User: A binder has to bury greasy patches on its target while satisfying the charged and polar groups around them. How does that play out on this peptidyl-prolyl cis-trans isomerase?

Target: MSLIATFDTSRGPIVVELYPEKAPLTVANFVNLARRGFYNGLSFHRVIADFMIQGGCPEGSGRGGPGYRFEDEANNGVGHERGVLSMANAGPNTNGSQFFITHTATPWLDGKHTVFGKVTQGLDVVDSVAQGDTINTLTIEGDTDAVLAAKADRVAEWNKILAA

Starting minibinder: MIEELRKSFKEIKELGRKIGIDDDNPDFMYMDHLIELAEGDREEFIRVFRNSEKSFFGYIYREYKDDDDPDVREYVRKIREFRRLLREEANR

Predicted complex (target, then binder):
């Protein structure tokens, strides 16, 4: 079953197919945060021309996260081509809530950042996003319950932190 | 010069460790990629660097603009020097 994330941004929609079999923990984290409304209203706080757009920081500063970190799934056989959704980090096993979408292939990131989806519509929107543009809403379609159930213990731990 | 870029990059990583930045930091991986392009594909180096220079370095400066820690200030100073060396290489 396909899981589809739609980023309703200030520049238009970006539609992303998620990879729950390639990055199950990462997708569970992303889906859980999205269902909680965590990403709604956040900005693309870092945009690097001909590289990527980055968002998912609750503070808009690049220093924020969900209050927890989790391990990489970066050796999953999916490389950084144009239009992938991948996890931002501050080194090994420091994933939180921040993500980026690539403008172009970035193969030097392979094995260091977990790719967990690909853009299927709205690459032109990705190209047009500027620093400060917002995610108005982020919605997930598909069998999100199955994804969360597969990582239920981790999701429960994360939700205790998110509720505090 | 490539040698100067590599030396400058090594110094940046040393300073980064002092302020808690891991050697696998994405900014360092991007800087290393720029040096590799400058070594092996000058036309692509110029295109990538010129398109990304302001946004890449501007983000780093903004991240640390209010930090008075002397080690952070030295780190940012070395980042500015690395940027200058990249410009010189692109204009060579």
């Amino acid at each position: 079953m396909s899981l589809i994330a739609t980023f309703d941004t200030s520049r238009g929609p970006i539609v992303v197919e998620l990879y729950p079999e390639k990055a199950p923990l990462t997708v569970a984290n992303f889906v859980n945060l999205a269902r909680r409304g965590f990403y709604n209203g956040l900005s693309f706080h870092r945009v690097i021309a001909d590289f990527m757009i980055q968002g998912g920081c609750p503070e808009g500063s690049g220093r924020g996260g969900p209050g927890y970190r989790f391990e990489d799934e970066a050796n999953n056989g999916v490389g950084h081509e144009r239009g992938v959704l991948s996890m931002a980090n501050a080194g090994p096993n420091t994933n939180g809530s921040q993500f980026f979408i690539t403008h172009t292939a970035t193969p030097w990131l392979d094995g260091k950042h977990t790719v967990f989806g690909k853009v299927t519509q709205g690459l032109d929107v990705v190209d047009s996003v500027a620093q400060g543009d917002t995610i108005n809403t982020l919605t997930i379609e598909g069998d999100t319950d199955a994804v969360l159930a597969a990582k239920a213990d981790r999701v429960a731990e994360w939700n205790k932190i998110l509720a505090a | 010069m490539i040698e100067e870029l590599r030396k400058s990059f090594k110094e940046i990583k040393e300073l980064g460790r002092k302020i808690g930045i891991d050697d696998d930091n994405p900014d360092f991986m991007y800087m290393d990629h720029l040096i590799e392009l400058a070594e092996g594909d000058r036309e692509e180096f110029i295109r990538v660097f010129r398109n990304s220079e302001k946004s890449f370095f501007g983000y780093i400066y903004r991240e640390y603009k209010d930090d008075d820690d002397p080690d952070v200030r030295e780190y940012v100073r070395k980042i500015r020097e690395f940027r200058r060396l990249l410009r010189e290489e692109a204009n060579r």

Expert: The site mixes hydrophobic and charged side chains across strands, loops and a helix, and the binder meets it with a loop and its second and third helices. Every structure and outcome here is computed, with no experiment to confirm it.

User: What do R47L and S55N do? Binder Arg47 forms a salt bridge with target Asp50, while Ser55 touches target Ile48 and hydrogen-bonds to the Ala49 backbone.

Expert: The mutant ranks far lower than the parent sequence, the best design so far. It has no reliable pose. Leucine cannot form the salt bridge and asparagine may be too bulky, but either mutation could be responsible.

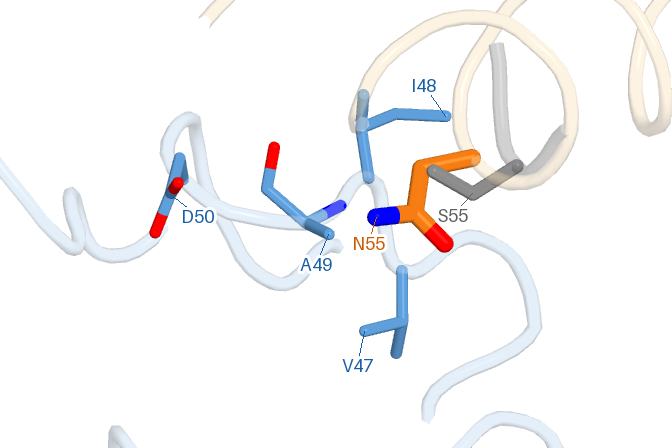
S55N laid onto the parent's pose near target Ile48 and Ala49, with the old side chain gray, the new one orange and target residues blue. Only one of the repeated predictions is pictured each time, with dashes for its possible hydrogen bonds; the text follows the consensus of the predictions, so the two can differ.

User: And D22N, N51T and F56Q? Binder Asp22 rests against target Gly91, Asn51 hydrogen-bonds to target Asp50, and Phe56 lies against target Ile48.

Expert: Computed binding drops sharply, and the binder's placement becomes uncertain. Putting a polar amide beside Ile48 is a plausible cost, though it is not isolated here.

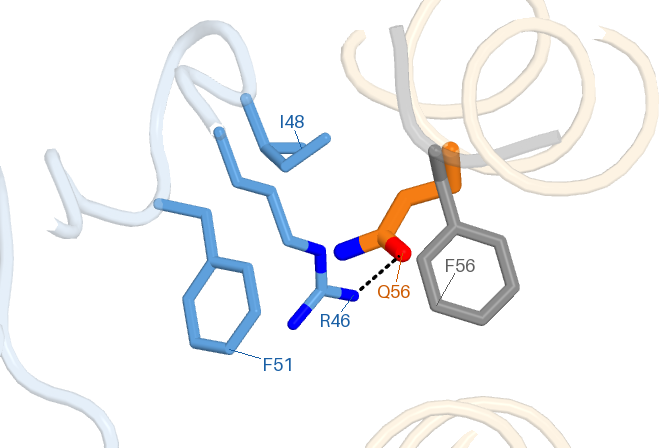
F56Q with target Arg46, Ile48 and Phe51.

User: What about P26T, H33I and N51L? Pro26 touches target His113, His33 meets target Trp108, and Asn51 has its bond to Asp50.

Expert: Together they are predicted to destabilize the complex severely, and no dependable pose emerges. Leucine cannot hydrogen-bond to Asp50, which may be part of the reason.

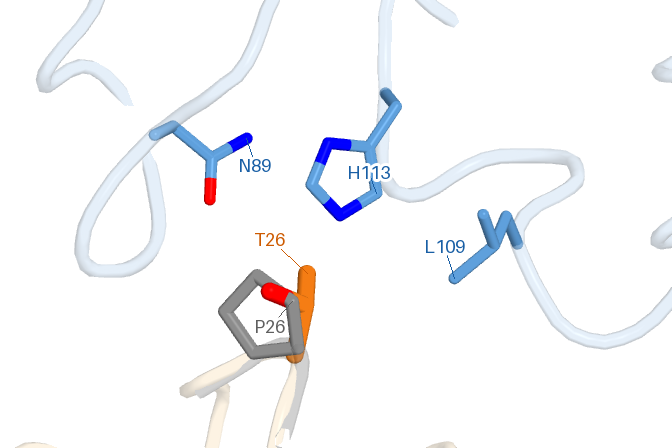
P26T laid onto the parent's pose near target Asn89, Leu109 and His113.

User: M29I and H33Y? Met29 spans target Trp108, Leu109 and Lys112, and His33 shares Trp108.

Expert: This mutant ranks lower. Its pose is too uncertain to read contacts from, though both mutations may disturb the fit around Trp108.

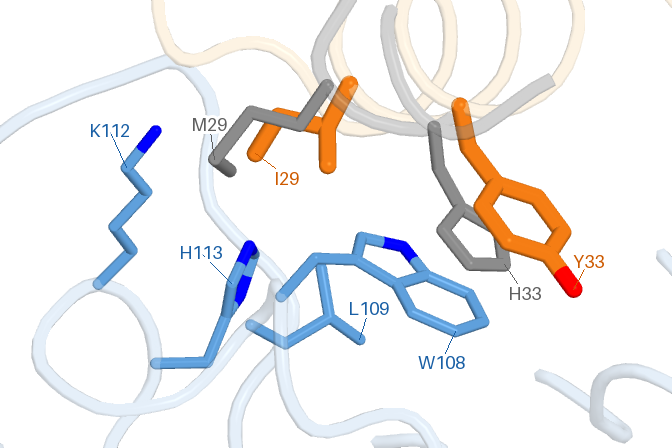
M29I and H33Y with target Trp108, Leu109, Lys112 and His113.

User: What does P26L do, where proline contacts target His113?

Expert: Computed binding goes up, and this becomes the parent sequence. Leu26 retains His113 and also reaches target Phe51, Met52 and Leu109. The longer side chain probably fills hydrophobic space that proline leaves empty.

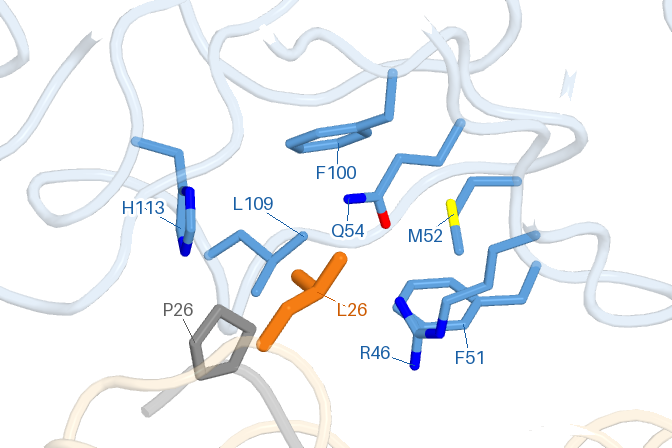
P26L with target Phe51, Met52, Leu109 and His113.

User: How about D24L, M29I and S52R? Asp24 forms a salt bridge with target Lys112, Met29 lies across Trp108, Leu109 and Lys112, and Ser52 grazes target Ile48 and Ala49.

Expert: The set is predicted to destabilize the complex. Leu24 moves to target Gly91 and Pro92, and Ile29 touches Leu109 and His113. Arg52 lies along target Ile48 through Phe51 with new backbone hydrogen bonds, but binder Tyr30, Asn51 and Ser55 lose packing. The new contacts seem to come at the expense of existing ones.

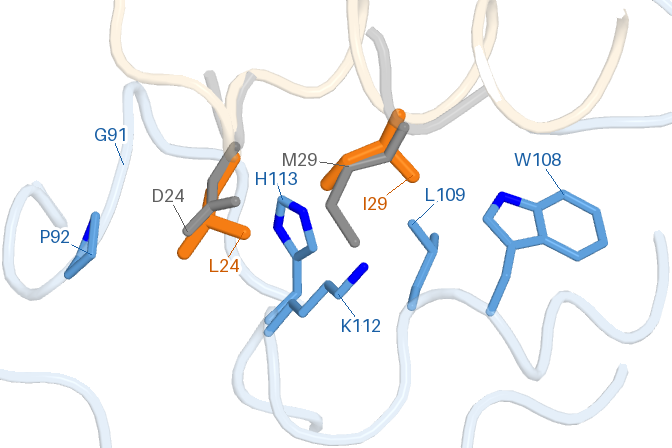
D24L and M29I with target Gly91, Pro92, Leu109 and Lys112.

User: And D24S with N25S? Asp24 pairs with target Lys112, and Asn25 has no steady partner on the target.

Expert: The mutant ranks higher, so both serines join the parent sequence. Each brushes target Asn89, and Ser24 also skims Gly91, Pro92 and His113. The salt bridge is gone, and Leu26 loses Phe51 and Met52, so the contacts do not explain the gain.

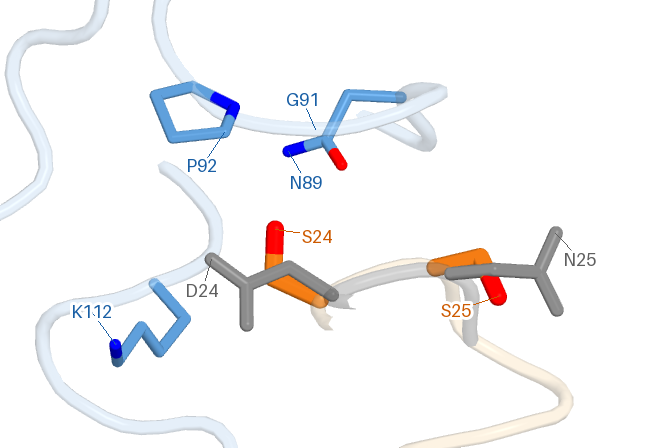
D24S and N25S with target Asn89, Gly91, Pro92 and Lys112.

User: What about F56M and Y59E? Phe56 covers target Ile48, while Tyr59 leans on target His45 and Arg46 and hydrogen-bonds to the Ser61 backbone.

Expert: Computed binding goes down. Glu59 gains a salt bridge with Arg46 but gives up His45 and Ser61, and Met56 makes no lasting contact. The charge pair apparently cannot make up for the lost aromatic surfaces.

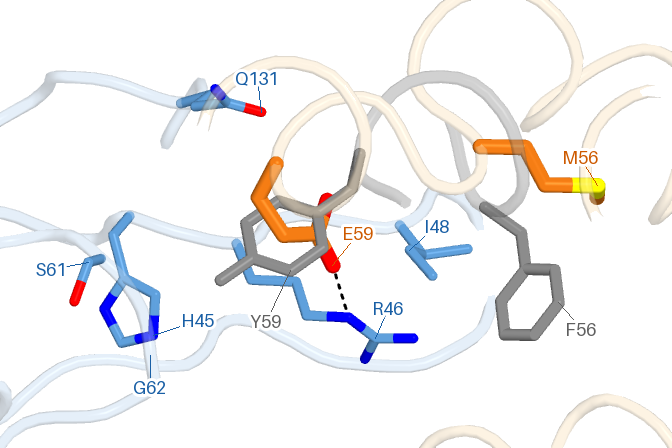
F56M and Y59E with target His45, Arg46, Ile48 and Ser61.

User: Y30F, H33K and S55A? Tyr30 touches target Phe51 and Trp108, His33 touches Trp108, and Ser55 bonds to the Ala49 backbone.

Expert: This one ranks much lower. Phe30 trades Trp108 for Ile48, Lys33 stays against Trp108, and Ala55 only grazes target Val47. Losing the serine's hydrogen bond may matter, but the effects cannot be separated.

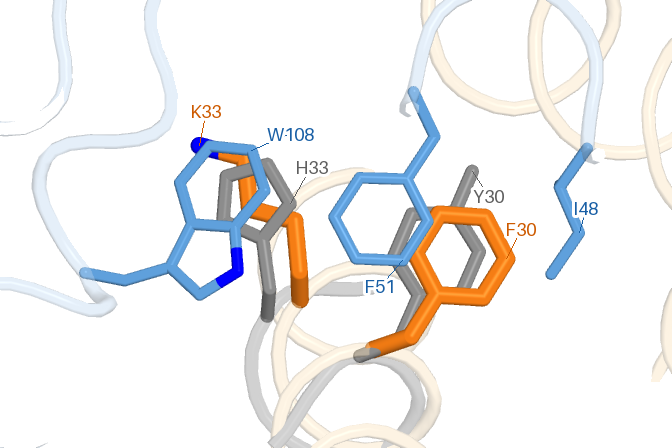
Y30F and H33K with target Ile48, Phe51 and Trp108.

User: What happens with S52P, at a serine that only brushes target Ile48 and Ala49?

Expert: It is predicted to destabilize the complex. Pro52 has no steady contact, binder Arg47 and Asn51 lose their salt bridge and packing with target Asp50, and Tyr59 slips off His45. Proline may alter how the third helix sits in this parent.

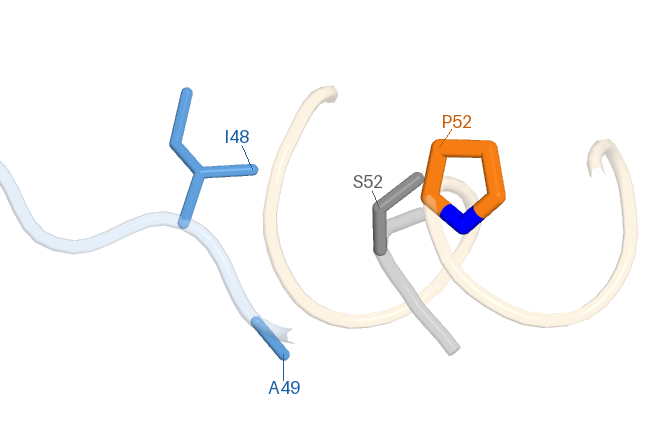
S52P with target Ile48 and Ala49.

User: And D22S with N51D? Asp22 sits against target Gly91, and Asn51 hydrogen-bonds to target Asp50.

Expert: Computed binding falls steeply. Ser22 makes only glancing contact with target Ala90, Gly91 and Pro92. Asp51 touches Ala49 but brings a negative charge close to Asp50, so repulsion is a likely contributor.

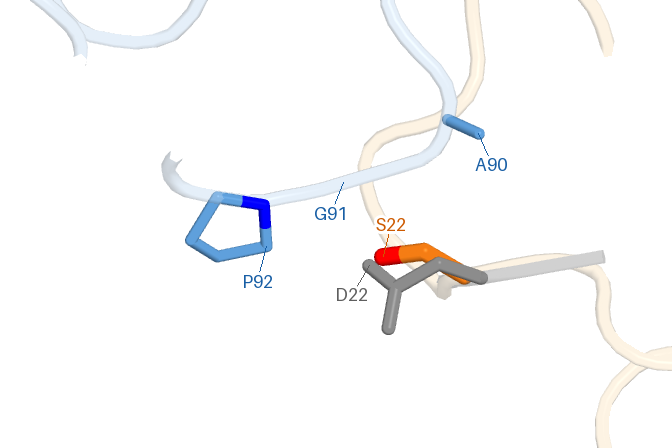
D22S with target Ala90, Gly91 and Pro92.

User: What if D22S comes with H33R, replacing the contacts of Asp22 with target Gly91 and His33 with target Trp108?

Expert: The mutant ranks far below the parent sequence. Ser22 merely skims Ala90, and although Arg33 still meets Trp108, binder Tyr30 shifts from Trp108 to Ile48. Both mutants carrying D22S show that shift, which casts suspicion on the mutation without isolating it.

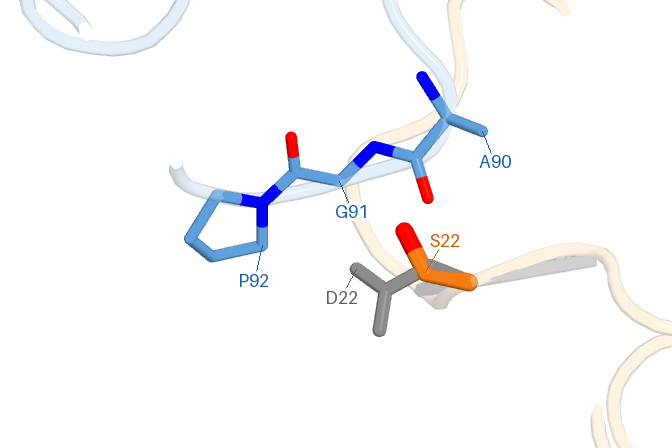
D22S, from the mutant with H33R, beside target Ala90, Gly91 and Pro92.

User: How do M29L, Y30F and S52P fare together? Met29 touches target Trp108, Leu109 and Lys112, Tyr30 meets Phe51 and Trp108, and Ser52 grazes Ile48 and Ala49.

Expert: They are predicted to stabilize the complex, and all enter the parent sequence. Leu29 keeps Leu109 and Lys112, Phe30 holds both aromatic partners, and Pro52 lightly touches Ile48, Ala49 and Asp50. Leu26 swaps Leu109 for Phe51, while the Arg47 salt bridge and Tyr59 hydrogen bond disappear. Better hydrophobic fit may outweigh those losses. Since S52P alone ranks lower, either its companions compensate or its effect depends on them.

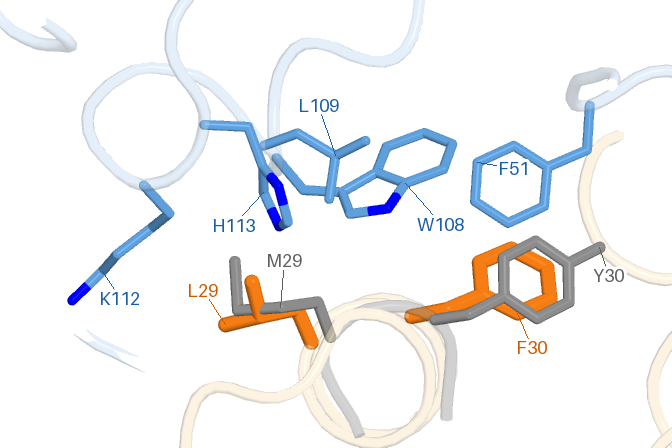
M29L and Y30F with target Phe51, Trp108, Leu109 and Lys112.

User: What about L5I, F56I and F57A? Phe56 contacts target Ile48, while Leu5 and Phe57 have no steady target contact.

Expert: Computed binding goes down a long way. The pose shifts, Ile56 only brushes Ile48 and Phe51, and binder Asn51 and Ser55 lose their hydrogen bonds to the target. Ile5 and Ala57 remain off the interface, so any effect of theirs probably runs through the binder's fold.

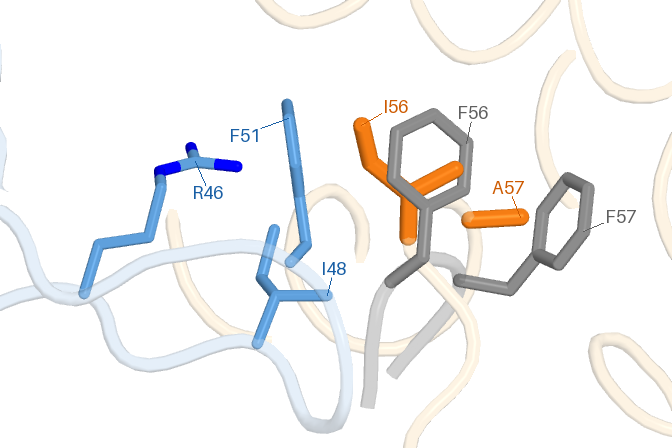
F56I and F57A with target Arg46, Ile48 and Phe51.

User: And F56I alone, at that same contact with target Ile48?

Expert: It too ranks far lower, so this mutation suffices for a large loss. Ile56 still touches Ile48, but Ser55 loses its bond to the Ala49 backbone. Along with the glutamine and methionine mutants, this suggests that the flat ring matters beyond simple hydrophobicity.

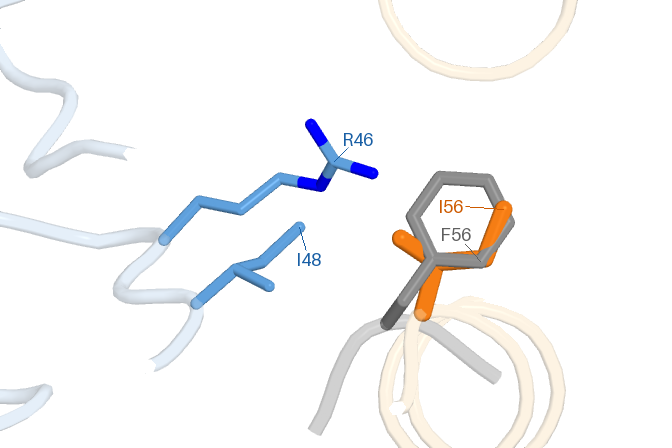
F56I with target Arg46 and Ile48.

User: What does Y59Q do, where tyrosine lies against target His45 and Arg46?

Expert: It is predicted to destabilize the complex strongly. Gln59 touches Arg46 and Gln131 and hydrogen-bonds to the target's Val47 backbone, but loses His45, while Leu26 loses Phe51. As with glutamate, a new polar contact seems a poor substitute for the ring.

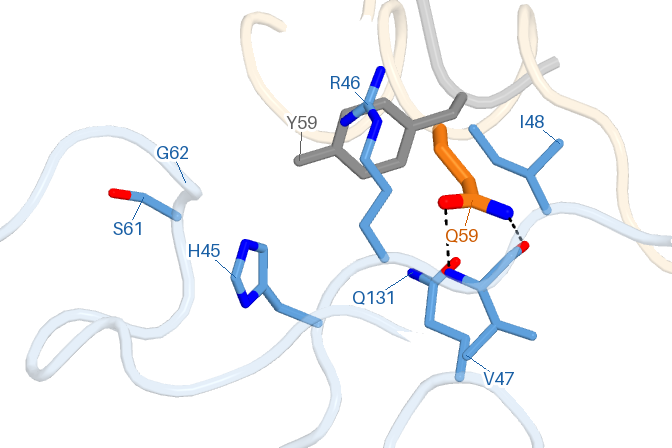
Y59Q with target His45, Arg46, Val47 and Gln131.

User: Which design is best overall, and what does this target want?

Expert: The best carries D24S, N25S, P26L, M29L, Y30F and S52P. It ranks far higher than the start, with a confidently predicted interface.

Final design: MIEELRKSFKEIKELGRKIGIDDSSLDFLFMDHLIELAEGDREEFIRVFRNPEKSFFGYIYREYKDDDDPDVREYVRKIREFRRLLREEANR

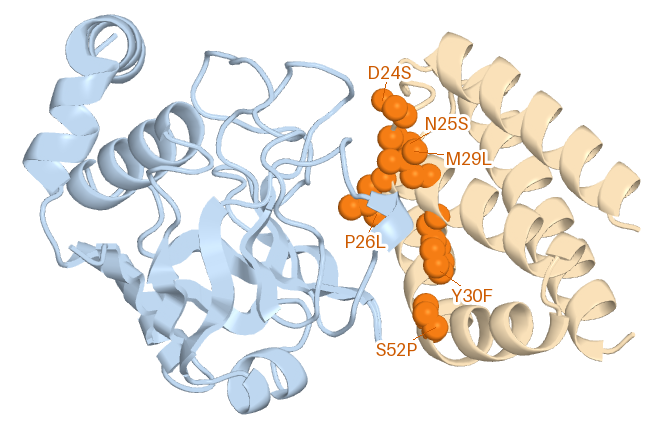
The final complex, with the target pale blue, the binder pale orange and side chains that differ from the start as orange spheres.

The predictions favor a hydrophobic face on the binder's second helix: Leu26 against target Phe51, Phe100 and His113, Leu29 against Leu109 and Lys112, and Phe30 against Phe51 and Trp108. Only the gain from Leu26 is isolated. On the third helix, they favor aromatic rings, with Phe56 on target Ile48 and Tyr59 on His45 and Arg46.

Around these, they favor serines at binder positions 24 and 25, and keeping Asp22 by target Gly91, His33 by Trp108, neutral Asn51 bonded to Asp50, and small Ser55 bonded to Ala49, though all that evidence comes from combined mutations. Binder Asp27 pairs with target Arg46 and Arg62 bonds to Gln131, both untested.

The predictions argue against replacing the rings at 56 and 59, and probably against a negative charge beside target Asp50. They also warn against judging a design by its salt bridges, since the best one does without those that Asp24 and Arg47 make at the start.